Mutating a nanobody against a DNA polymerase ligase N-terminal domain-containing protein

The starting design was a 126-residue nanobody set against a DNA polymerase ligase N-terminal domain-containing protein from Dactylosporangium, possibly a single domain of it. All structures and binding effects here were predicted by computation, not measured.

Target: MDDQGRATFVLHEHAKPRHHFDLRLEEDGVLRSWAVPRGLPDDPRHNRLAVAVPDHDLEHLTYTDADKSIADIGWWQEVDRNDKRIVFTLHGRGAPRTYALIRTDSDWLLHLMKA

Starting nanobody: QVQLVESGGGLVQAGGSLRLSCAASGRTDNILFTGWFRQAPGKEREIVGAILGSRGSAYYADSVRGRVTISRDYAQNTVYLQMNSLKPEDTAVYYCAAMSLDYVGNLNTVSGYGYWGQGTQVTVSS

The predicted pose of the binder on its target:
Amino acid sequence: MDDQGRATFVLHEHAKPRHHFDLRLEEDGVLRSWAVPRGLPDDPRHNRLAVAVPDHDLEHLTYTDADKSIADIGWWQEVDRNDKRIVFTLHGRGAPRTYALIRTDSDWLLHLMKA
Amino acid sequence: QVQLVESGGGLVQAGGSLRLSCAASGRTDNILFTGWFRQAPGKEREIVGAILGSRGSAYYADSVRGRVTISRDYAQNTVYLQMNSLKPEDTAVYYCAAMSLDYVGNLNTVSGYGYWGQGTQVTVSS
């Protein structure tokens, strides 16, 4: 059986107005999106700020221009979810990595899970 | 390497329906989008719509929205284009295309897709 039903993700990189990243997870026909100014964490001990932003249309998944590029792209898989967190694995260009998006009062934190 | 084969084209009267198929083989696990494009005589090849290799979410061009549906059969690695309420303006060669992780571009442009089928003719008579 193929890996059917895999949902898509993209990590966009923006040069302007300030250098930052957007993580977008395809779900329910849209791209659920968070701005992640410093990009995805590379150390389980240091979380990164994530700011929820409006959903984007699927056309945006592969959109690029002079100031926006694709830093990573592939599939994502939900591992666990509740009211305060979503745990998910990204299957991008490199080795798979598992993260948590953790809701706080006003924003989210993006945490790299230990392997 | 991805191989794509379209089928289901033919002659149909205006107001009728037709379903096209795109069978994929090879490294199909690397496909991000499967797109349907068309090229009418004397015109540029244009997108009709595209479906993600995931849960069947689809994009449709404005010119066909509401008249077409793209769907997927995962077991057969086949993507379908269902066209309804066909008009003479829909007469074209229809192409299946695949965007893989090896070559990612904008989903609604020809240059975004690295793999193409040979095309199948759809002719809509008045």

Numbering is sequential along each chain and follows no antibody scheme. In CDR1, Leu32 lay against target Thr8 and Ile73, and Phe33 against the helix bearing target Leu61 and Thr62. CDR2 met target Glu26, Leu58, Glu59 and the N-terminal loop. CDR3 covered target Ile73 and Trp75 and hydrogen-bonded to Thr62 and Thr64. Each step mutated the nanobody and was compared with the reference, the best design up to then.

Step 1 was Tyr103Pro/Asn108Arg in CDR3. Tyr103 had no lasting contact, and Asn108 grazed target Glu59. The variant was inferior by the score and was dropped. It could not be placed reliably on the target. Proline may have distorted the loop, but the mutations were not separated.

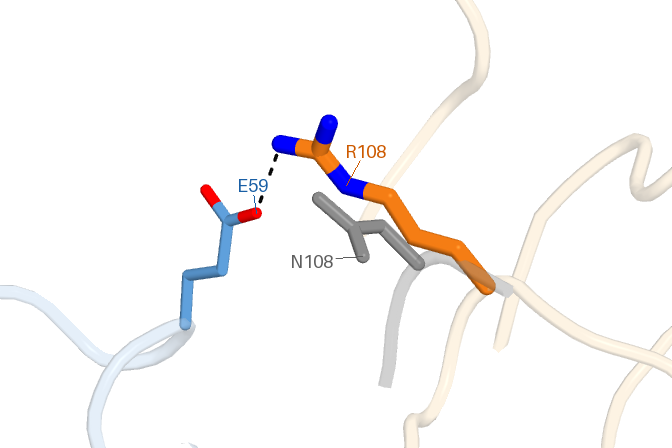
Asn108Arg near target Glu59, with the old side chain gray, the new one orange and target residues blue. Here and below, any dashes link polar atoms that lie close in one sampled model; a bond that most other predictions lack is treated as absent in the text.

Step 2 combined Phe33Tyr/Leu101His/Asn106Tyr. Phe33 rested on target Leu61 and Thr62, Leu101 on Ile73 and Trp75, and Asn106 bonded to the Thr64 backbone. The set was predicted to destabilize the complex greatly and was discarded. No dependable pose emerged. Polar groups on greasy surfaces or the removal of the asparagine could each have contributed.

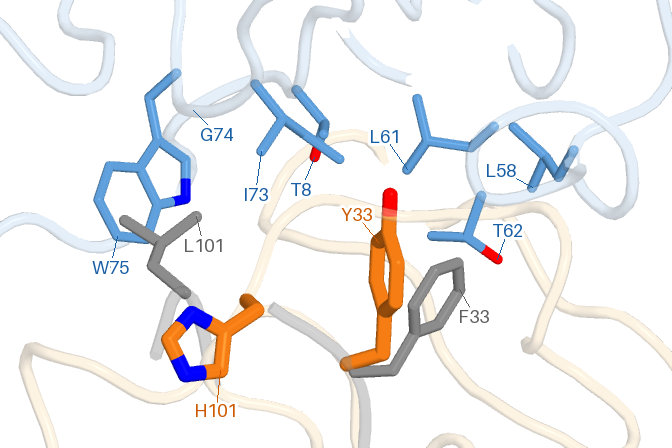
Phe33Tyr/Leu101His laid onto the reference pose, near target Leu61, Thr62, Ile73 and Trp75.

Step 3, Met99Gln, changed a CDR3 residue that only brushed target Thr62. The modelled interface improved greatly, and this became the reference. Gln99 also just brushed Thr62. Elsewhere, Leu32 traded target Thr8 for Trp75, Leu52 reached Glu59 and Ser54 gained a backbone hydrogen bond to Glu26, while Leu107 lost its bond to Thr62. A polar amide may suit this spot or settle the loops, though its own contacts did not explain the gain.

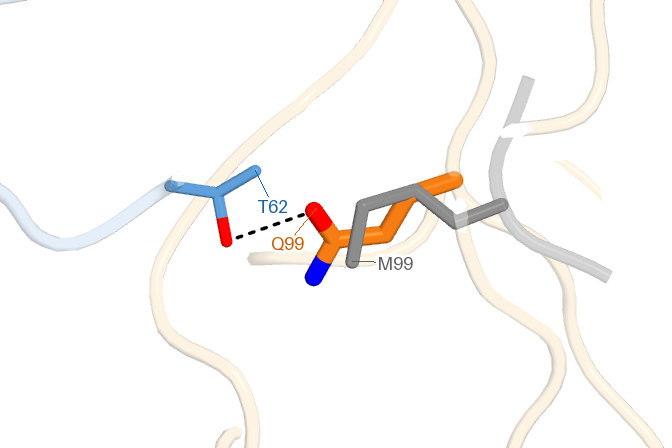
Met99Gln beside target Thr62.

Step 4 tried Gly53Arg/Arg55Gln/Asn106Trp. In CDR2, Gly53 skimmed target Glu26 and Leu58, and Arg55 skimmed Asp2 and Glu26. Asn106 touched target Tyr63 and bonded to the Thr64 backbone. The result was far inferior by the score and was set aside. Arg53 formed a salt bridge with target Asp3 and Gln55 met Glu26, but Trp106 kept only the Tyr63 contact, and Ser54 lost its Arg6 contact and backbone bond to Glu26. The new charge pair apparently could not offset the disruption.

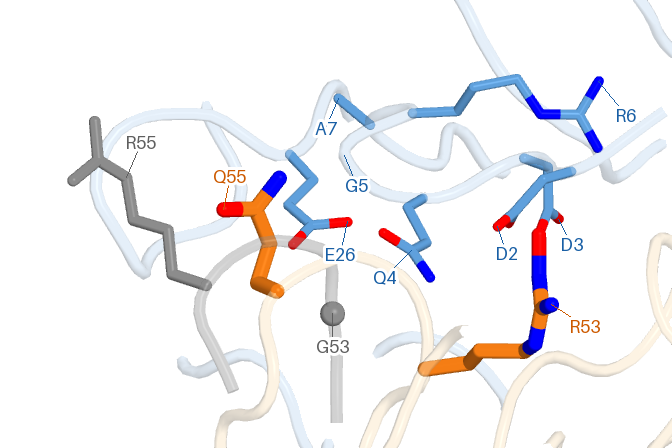
Gly53Arg/Arg55Gln near target Asp2 through Ala7 and Glu26.

Step 5 was Ser57Tyr, at a CDR2 serine in faint contact with target Leu58. The modelled interface deteriorated sharply, so the serine stayed. Tyr57 lay against target Glu26, Asp28, Gly29 and Leu58 and hydrogen-bonded to the Asp28 and Gly29 backbone. However, Leu52 lost Glu59, and Ser54 lost Gly5 and its backbone bond to Glu26. In this setting the ring may have made its contacts by displacing its neighbours.

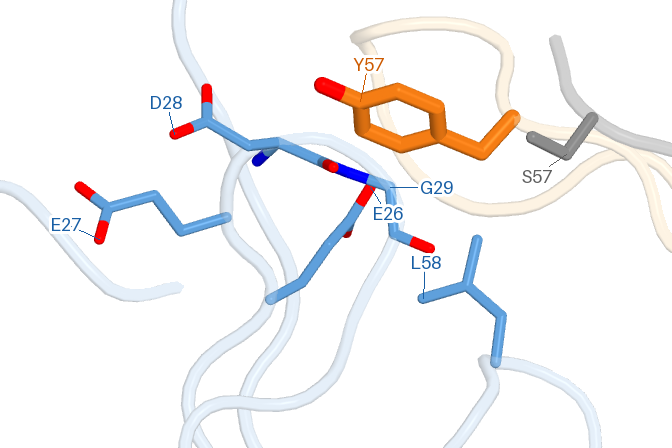
Ser57Tyr near target Glu26, Asp28, Gly29 and Leu58.

Step 6 introduced Leu32Val/Gln99Ala/Leu101Tyr. Leu32 covered target Ile73 and Trp75, Gln99 grazed Thr62, and Leu101 touched Trp75 and made a backbone bond to Arg93. The combination was predicted to be strongly destabilizing and was not kept. Its placement was uncertain. Reshaping both leucines over one hydrophobic patch may have spoiled the fit, although losing the glutamine could also have mattered.

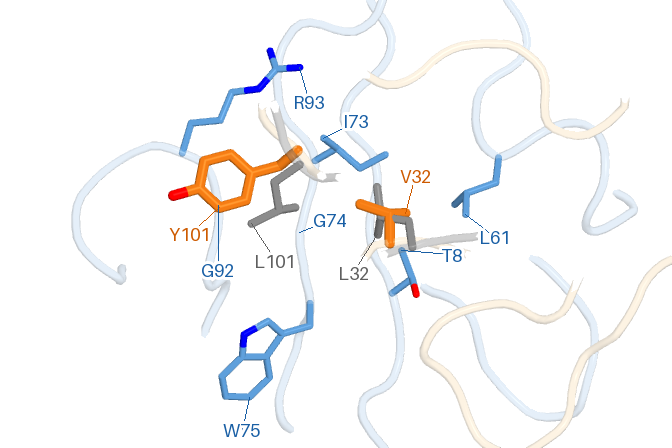
Leu32Val/Leu101Tyr near target Ile73, Trp75 and Arg93.

Step 7 brought together Ser57Tyr/Asn108Arg/Val110Pro. Ser57 lightly touched target Leu58, while Asn108 and Val110 in CDR3 had no persistent contacts. The variant was superior by the score, and all three mutations were carried forward. Tyr57 now lay against target Gly29 and Leu58, Arg108 formed a salt bridge with Glu59, and Pro110 stayed clear. Leu52 lost Glu59 and Val104 lost Ile73. Since the tyrosine alone had fared badly, its effect probably depended on the other changes or was outweighed by them. Charge pairing and a stiffer CDR3 were both plausible contributors.

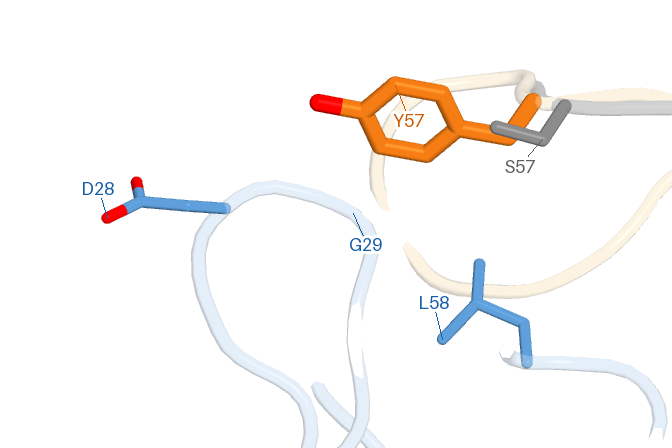
Ser57Tyr near target Asp28, Gly29 and Leu58.

Step 8, Arg55Lys, altered a CDR2 residue that skimmed target Glu26. The score was essentially unchanged, and arginine remained. Lys55 rested against target Asp3, suggesting that either flexible positive side chain could serve along this acidic edge.

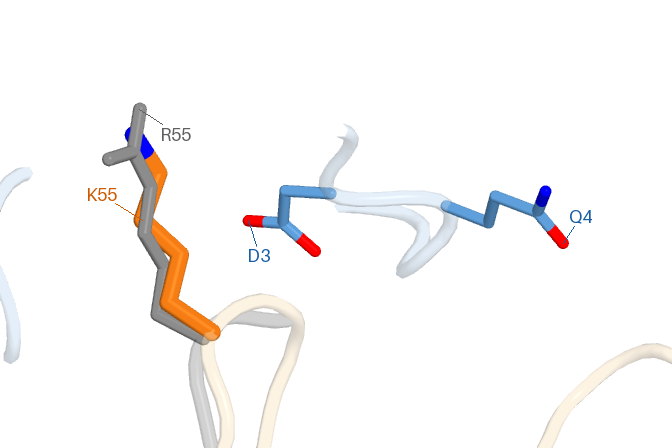
Arg55Lys near target Asp3 and Gln4.

Step 9 paired Leu32Phe/Asn106Ser. Leu32 sat on target Ile73 and Trp75, and Asn106 touched Tyr63 and bonded to the Thr64 backbone. The modelled interface neither improved nor deteriorated appreciably, so the reference stood. Phe32 spread across target Thr8, Ile73, Gly74 and Trp75, while Ser106 lost the hydrogen bond and Ser54 lost several contacts. Broader hydrophobic coverage may have balanced those losses, or neither mutation may have mattered much.

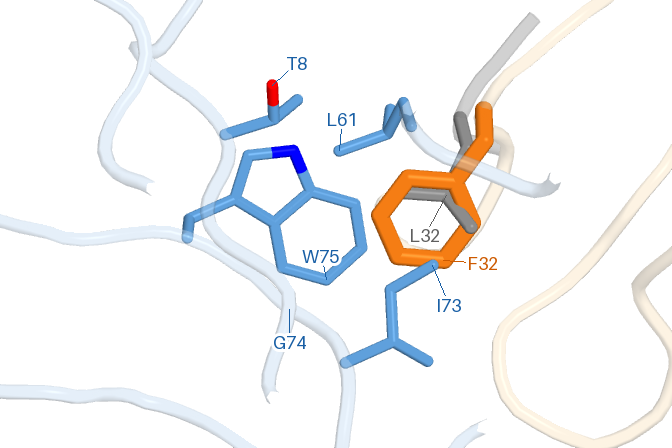
Leu32Phe near target Thr8, Ile73, Gly74 and Trp75.

Step 10 was Phe33Pro, replacing the CDR1 ring that lay on target Leu61 and Thr62. It was predicted to destabilize the complex severely and was rejected. The nanobody no longer had a well-defined position. Proline lacks a backbone NH and restricts the chain, so it may have deformed CDR1 where the loop enters the framework.

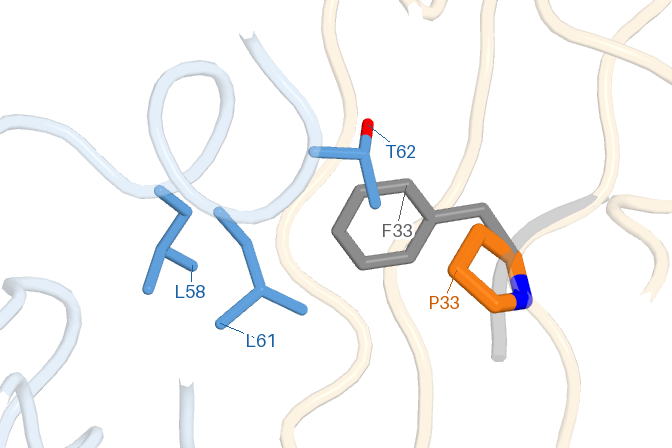
Phe33Pro superimposed on the reference pose, near target Leu58, Leu61 and Thr62.

Step 11, Leu32Gln, changed the CDR1 leucine over target Ile73 and Trp75. This variant was far inferior by the score and went no further. No reliable binding arrangement was found. Glutamine is close to leucine in size, so the likely problem was a polar amide on a hydrophobic surface.

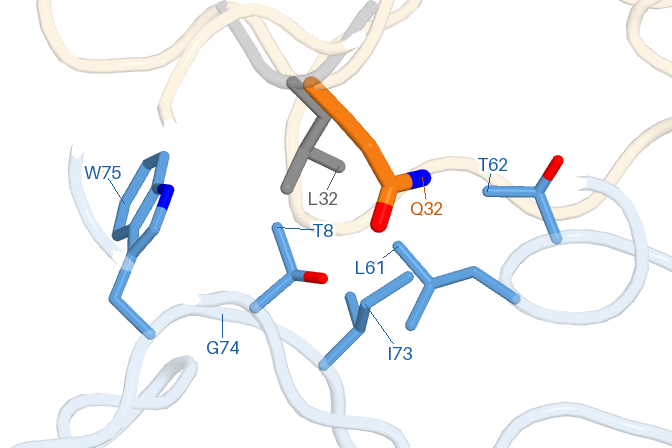
Leu32Gln superimposed on the reference pose, near target Ile73, Gly74 and Trp75.

Step 12 made Leu101Ile in CDR3, where leucine contacted target Ile73 and Trp75 and made a backbone bond to Arg93. Predicted stability held about level, and leucine was retained. Ile101 preserved those interactions, suggesting that hydrophobic bulk mattered more than the position of the branch.

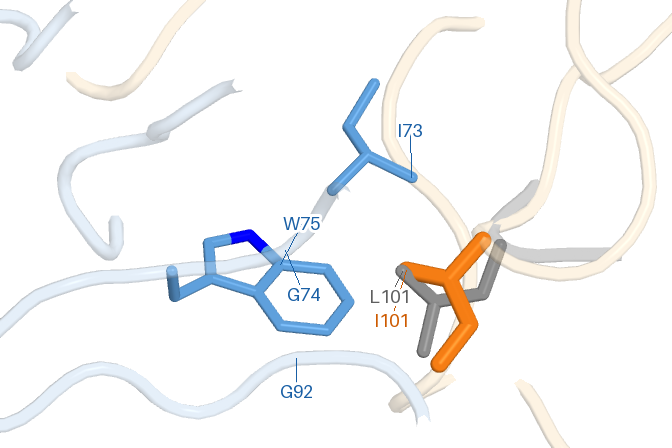
Leu101Ile near target Ile73, Gly74, Trp75 and Gly92.

Step 13 was Asn30Ser, at a CDR1 residue on the fringe of target Trp75. The modelled interface improved, and the variant became the reference. Ser30 remained on that fringe, while Ser54 lost target Gly5 and its backbone bond to Glu26. The contacts did not account for the gain; the smaller residue may have suited the loop's shape.

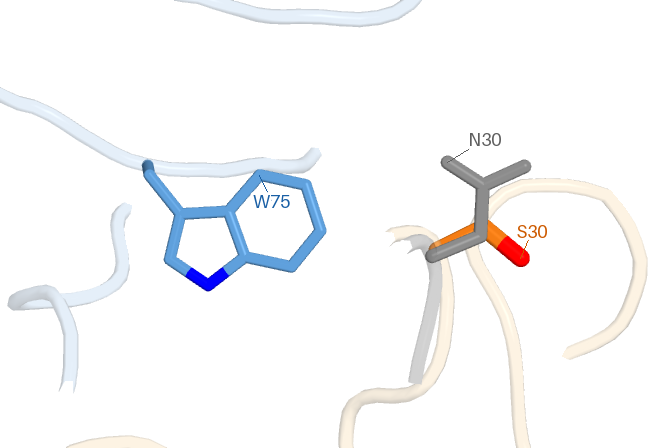
Asn30Ser beside target Trp75.

Step 14, Gly53Gln, added a side chain where CDR2 grazed target Gln4. The score hardly moved, and glycine stayed. Gln53 found no regular partner. Arg55 gained target Ala7, while Leu52 lost Leu58 and Ser54 lost a hydrogen bond to Glu26. The position seemed to have room for a side chain without benefiting from this one.

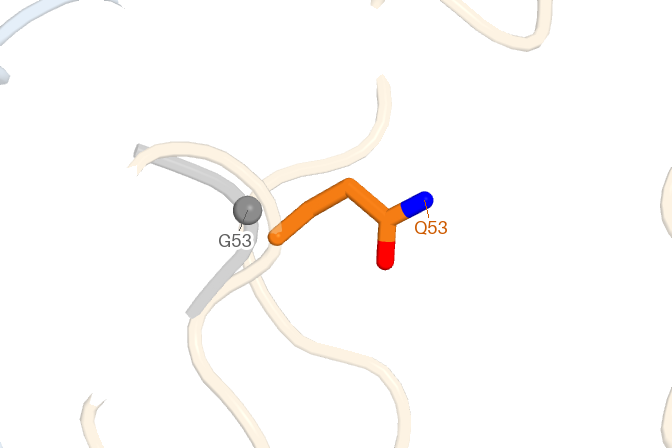
Gly53Gln, with no target residue near enough to be drawn.

Step 15 was Leu101Ala, again at the leucine on target Ile73 and Trp75 with a backbone bond to Arg93. The modelled interface deteriorated greatly, and the mutation was dropped. Ala101 kept the backbone bond but lost both hydrophobic contacts, and Leu32 also came away from Trp75. A methyl group was probably too small to cover the patch or support the neighbouring leucine.

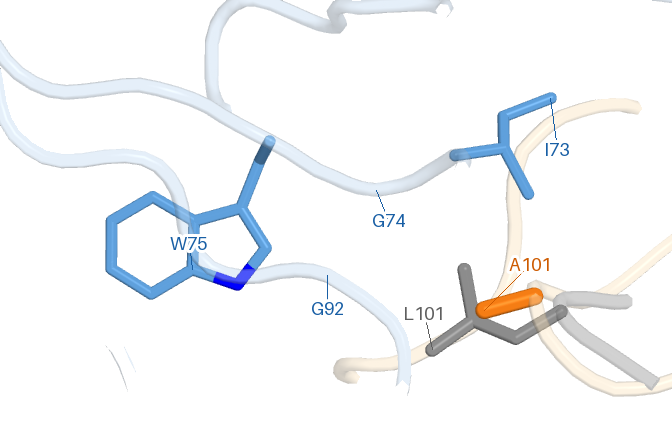
Leu101Ala near target Ile73, Gly74, Trp75 and Gly92.

Step 16 combined Phe33Val/Ala58Thr. Phe33 lay on target Leu61 and Thr62, and nanobody Ala58 in CDR2 had no lasting contact. The pair was predicted to stabilize the complex and was adopted. Val33 only grazed Thr62, and Thr58 stayed off the target. Leu52 reached target Leu61, Leu32 added Gly74, and Ser54 regained its backbone bond to Glu26, while Gln99 and Val104 each lost some packing. The smaller valine may have let its neighbours settle closer, though the threonine's share was unknown. With the ring dispensable here, a backbone effect became the likelier explanation for step 10.

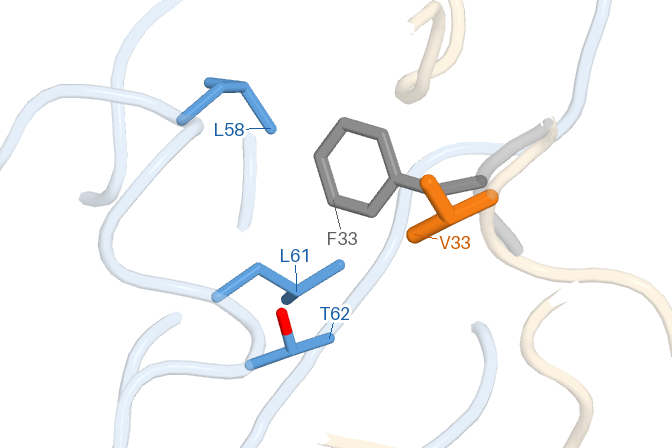
Phe33Val near target Leu58, Leu61 and Thr62.

Step 17 tested Ser30Arg/Asn106His/Arg108Tyr. Ser30 brushed target Trp75, Asn106 bonded to the Thr64 backbone, and Arg108 formed a salt bridge with Glu59. The variant was far inferior by the score and was discarded. Arg30 only skimmed target Trp75, Gly92 and Arg93, and His106 had no stable contact. Tyr108 and Tyr57 hydrogen-bonded to Glu59, but Arg55 lost a salt bridge with Asp28 and Gln99 a hydrogen bond to Thr62. Neutral bonds probably could not replace the lost polar network, though no single mutation could be blamed.

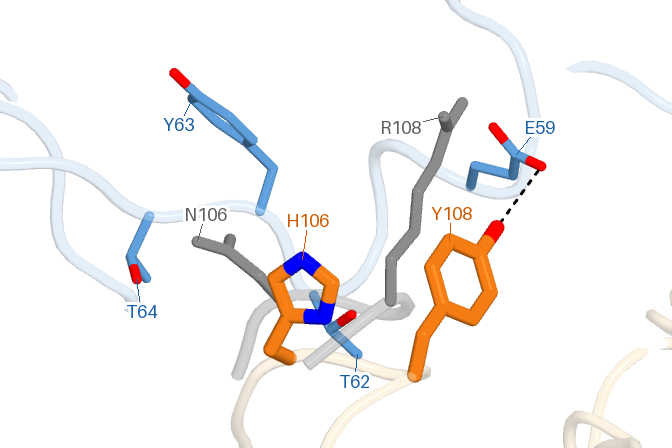
Asn106His/Arg108Tyr near target Glu59, Thr62, Tyr63 and Thr64.

The best design came from step 16 and carried Asn30Ser/Phe33Val/Ser57Tyr/Ala58Thr/Met99Gln/Asn108Arg/Val110Pro. It was far superior to the start by the score, with a confidently predicted interface.

Final nanobody: QVQLVESGGGLVQAGGSLRLSCAASGRTDSILVTGWFRQAPGKEREIVGAILGSRGYTYYADSVRGRVTISRDYAQNTVYLQMNSLKPEDTAVYYCAAQSLDYVGNLRTPSGYGYWGQGTQVTVSS

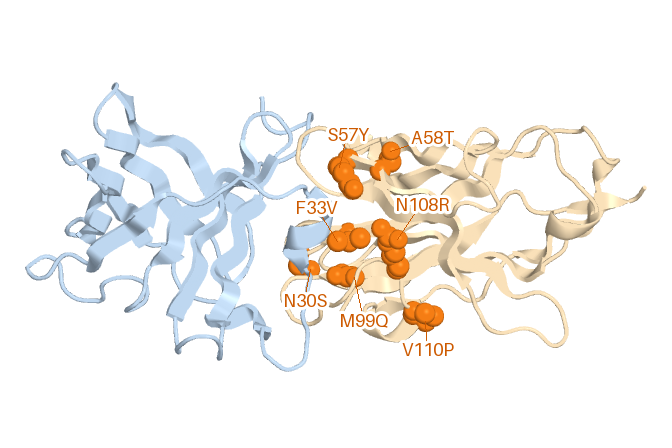
The final complex, with the target pale blue, the nanobody pale orange and side chains that differ from the start as orange spheres.

The predictions favor substantial hydrophobic side chains over target Ile73 and Trp75: leucine at nanobody position 32, with phenylalanine apparently tolerated, and leucine or isoleucine at 101. Val104 extends this cover toward target Thr62, while Leu52 and Tyr57 meet the helix around Leu58. Position 33 can be as small as valine, at least alongside Thr58.

Around that core, the predictions favor polar partners. Nanobody Gln99, which gave the largest single-mutation gain, ends up hydrogen-bonded to target Thr62, as does the Gly105 backbone. Asn106 bonds to the target Thr64 backbone and Ser54 to Glu26, and a small serine suits position 30. Positive side chains fit the acidic rim, with Arg108 at target Glu59 and Arg55 at Asp28.

The predictions disfavor glutamine at 32, alanine at 101 and proline at 33. Large rings at 106 appeared only in variants that fared much worse, always alongside other mutations. Tyrosine at 57 was favored only together with Arg108 and Pro110, so added contacts should be weighed against what they displace.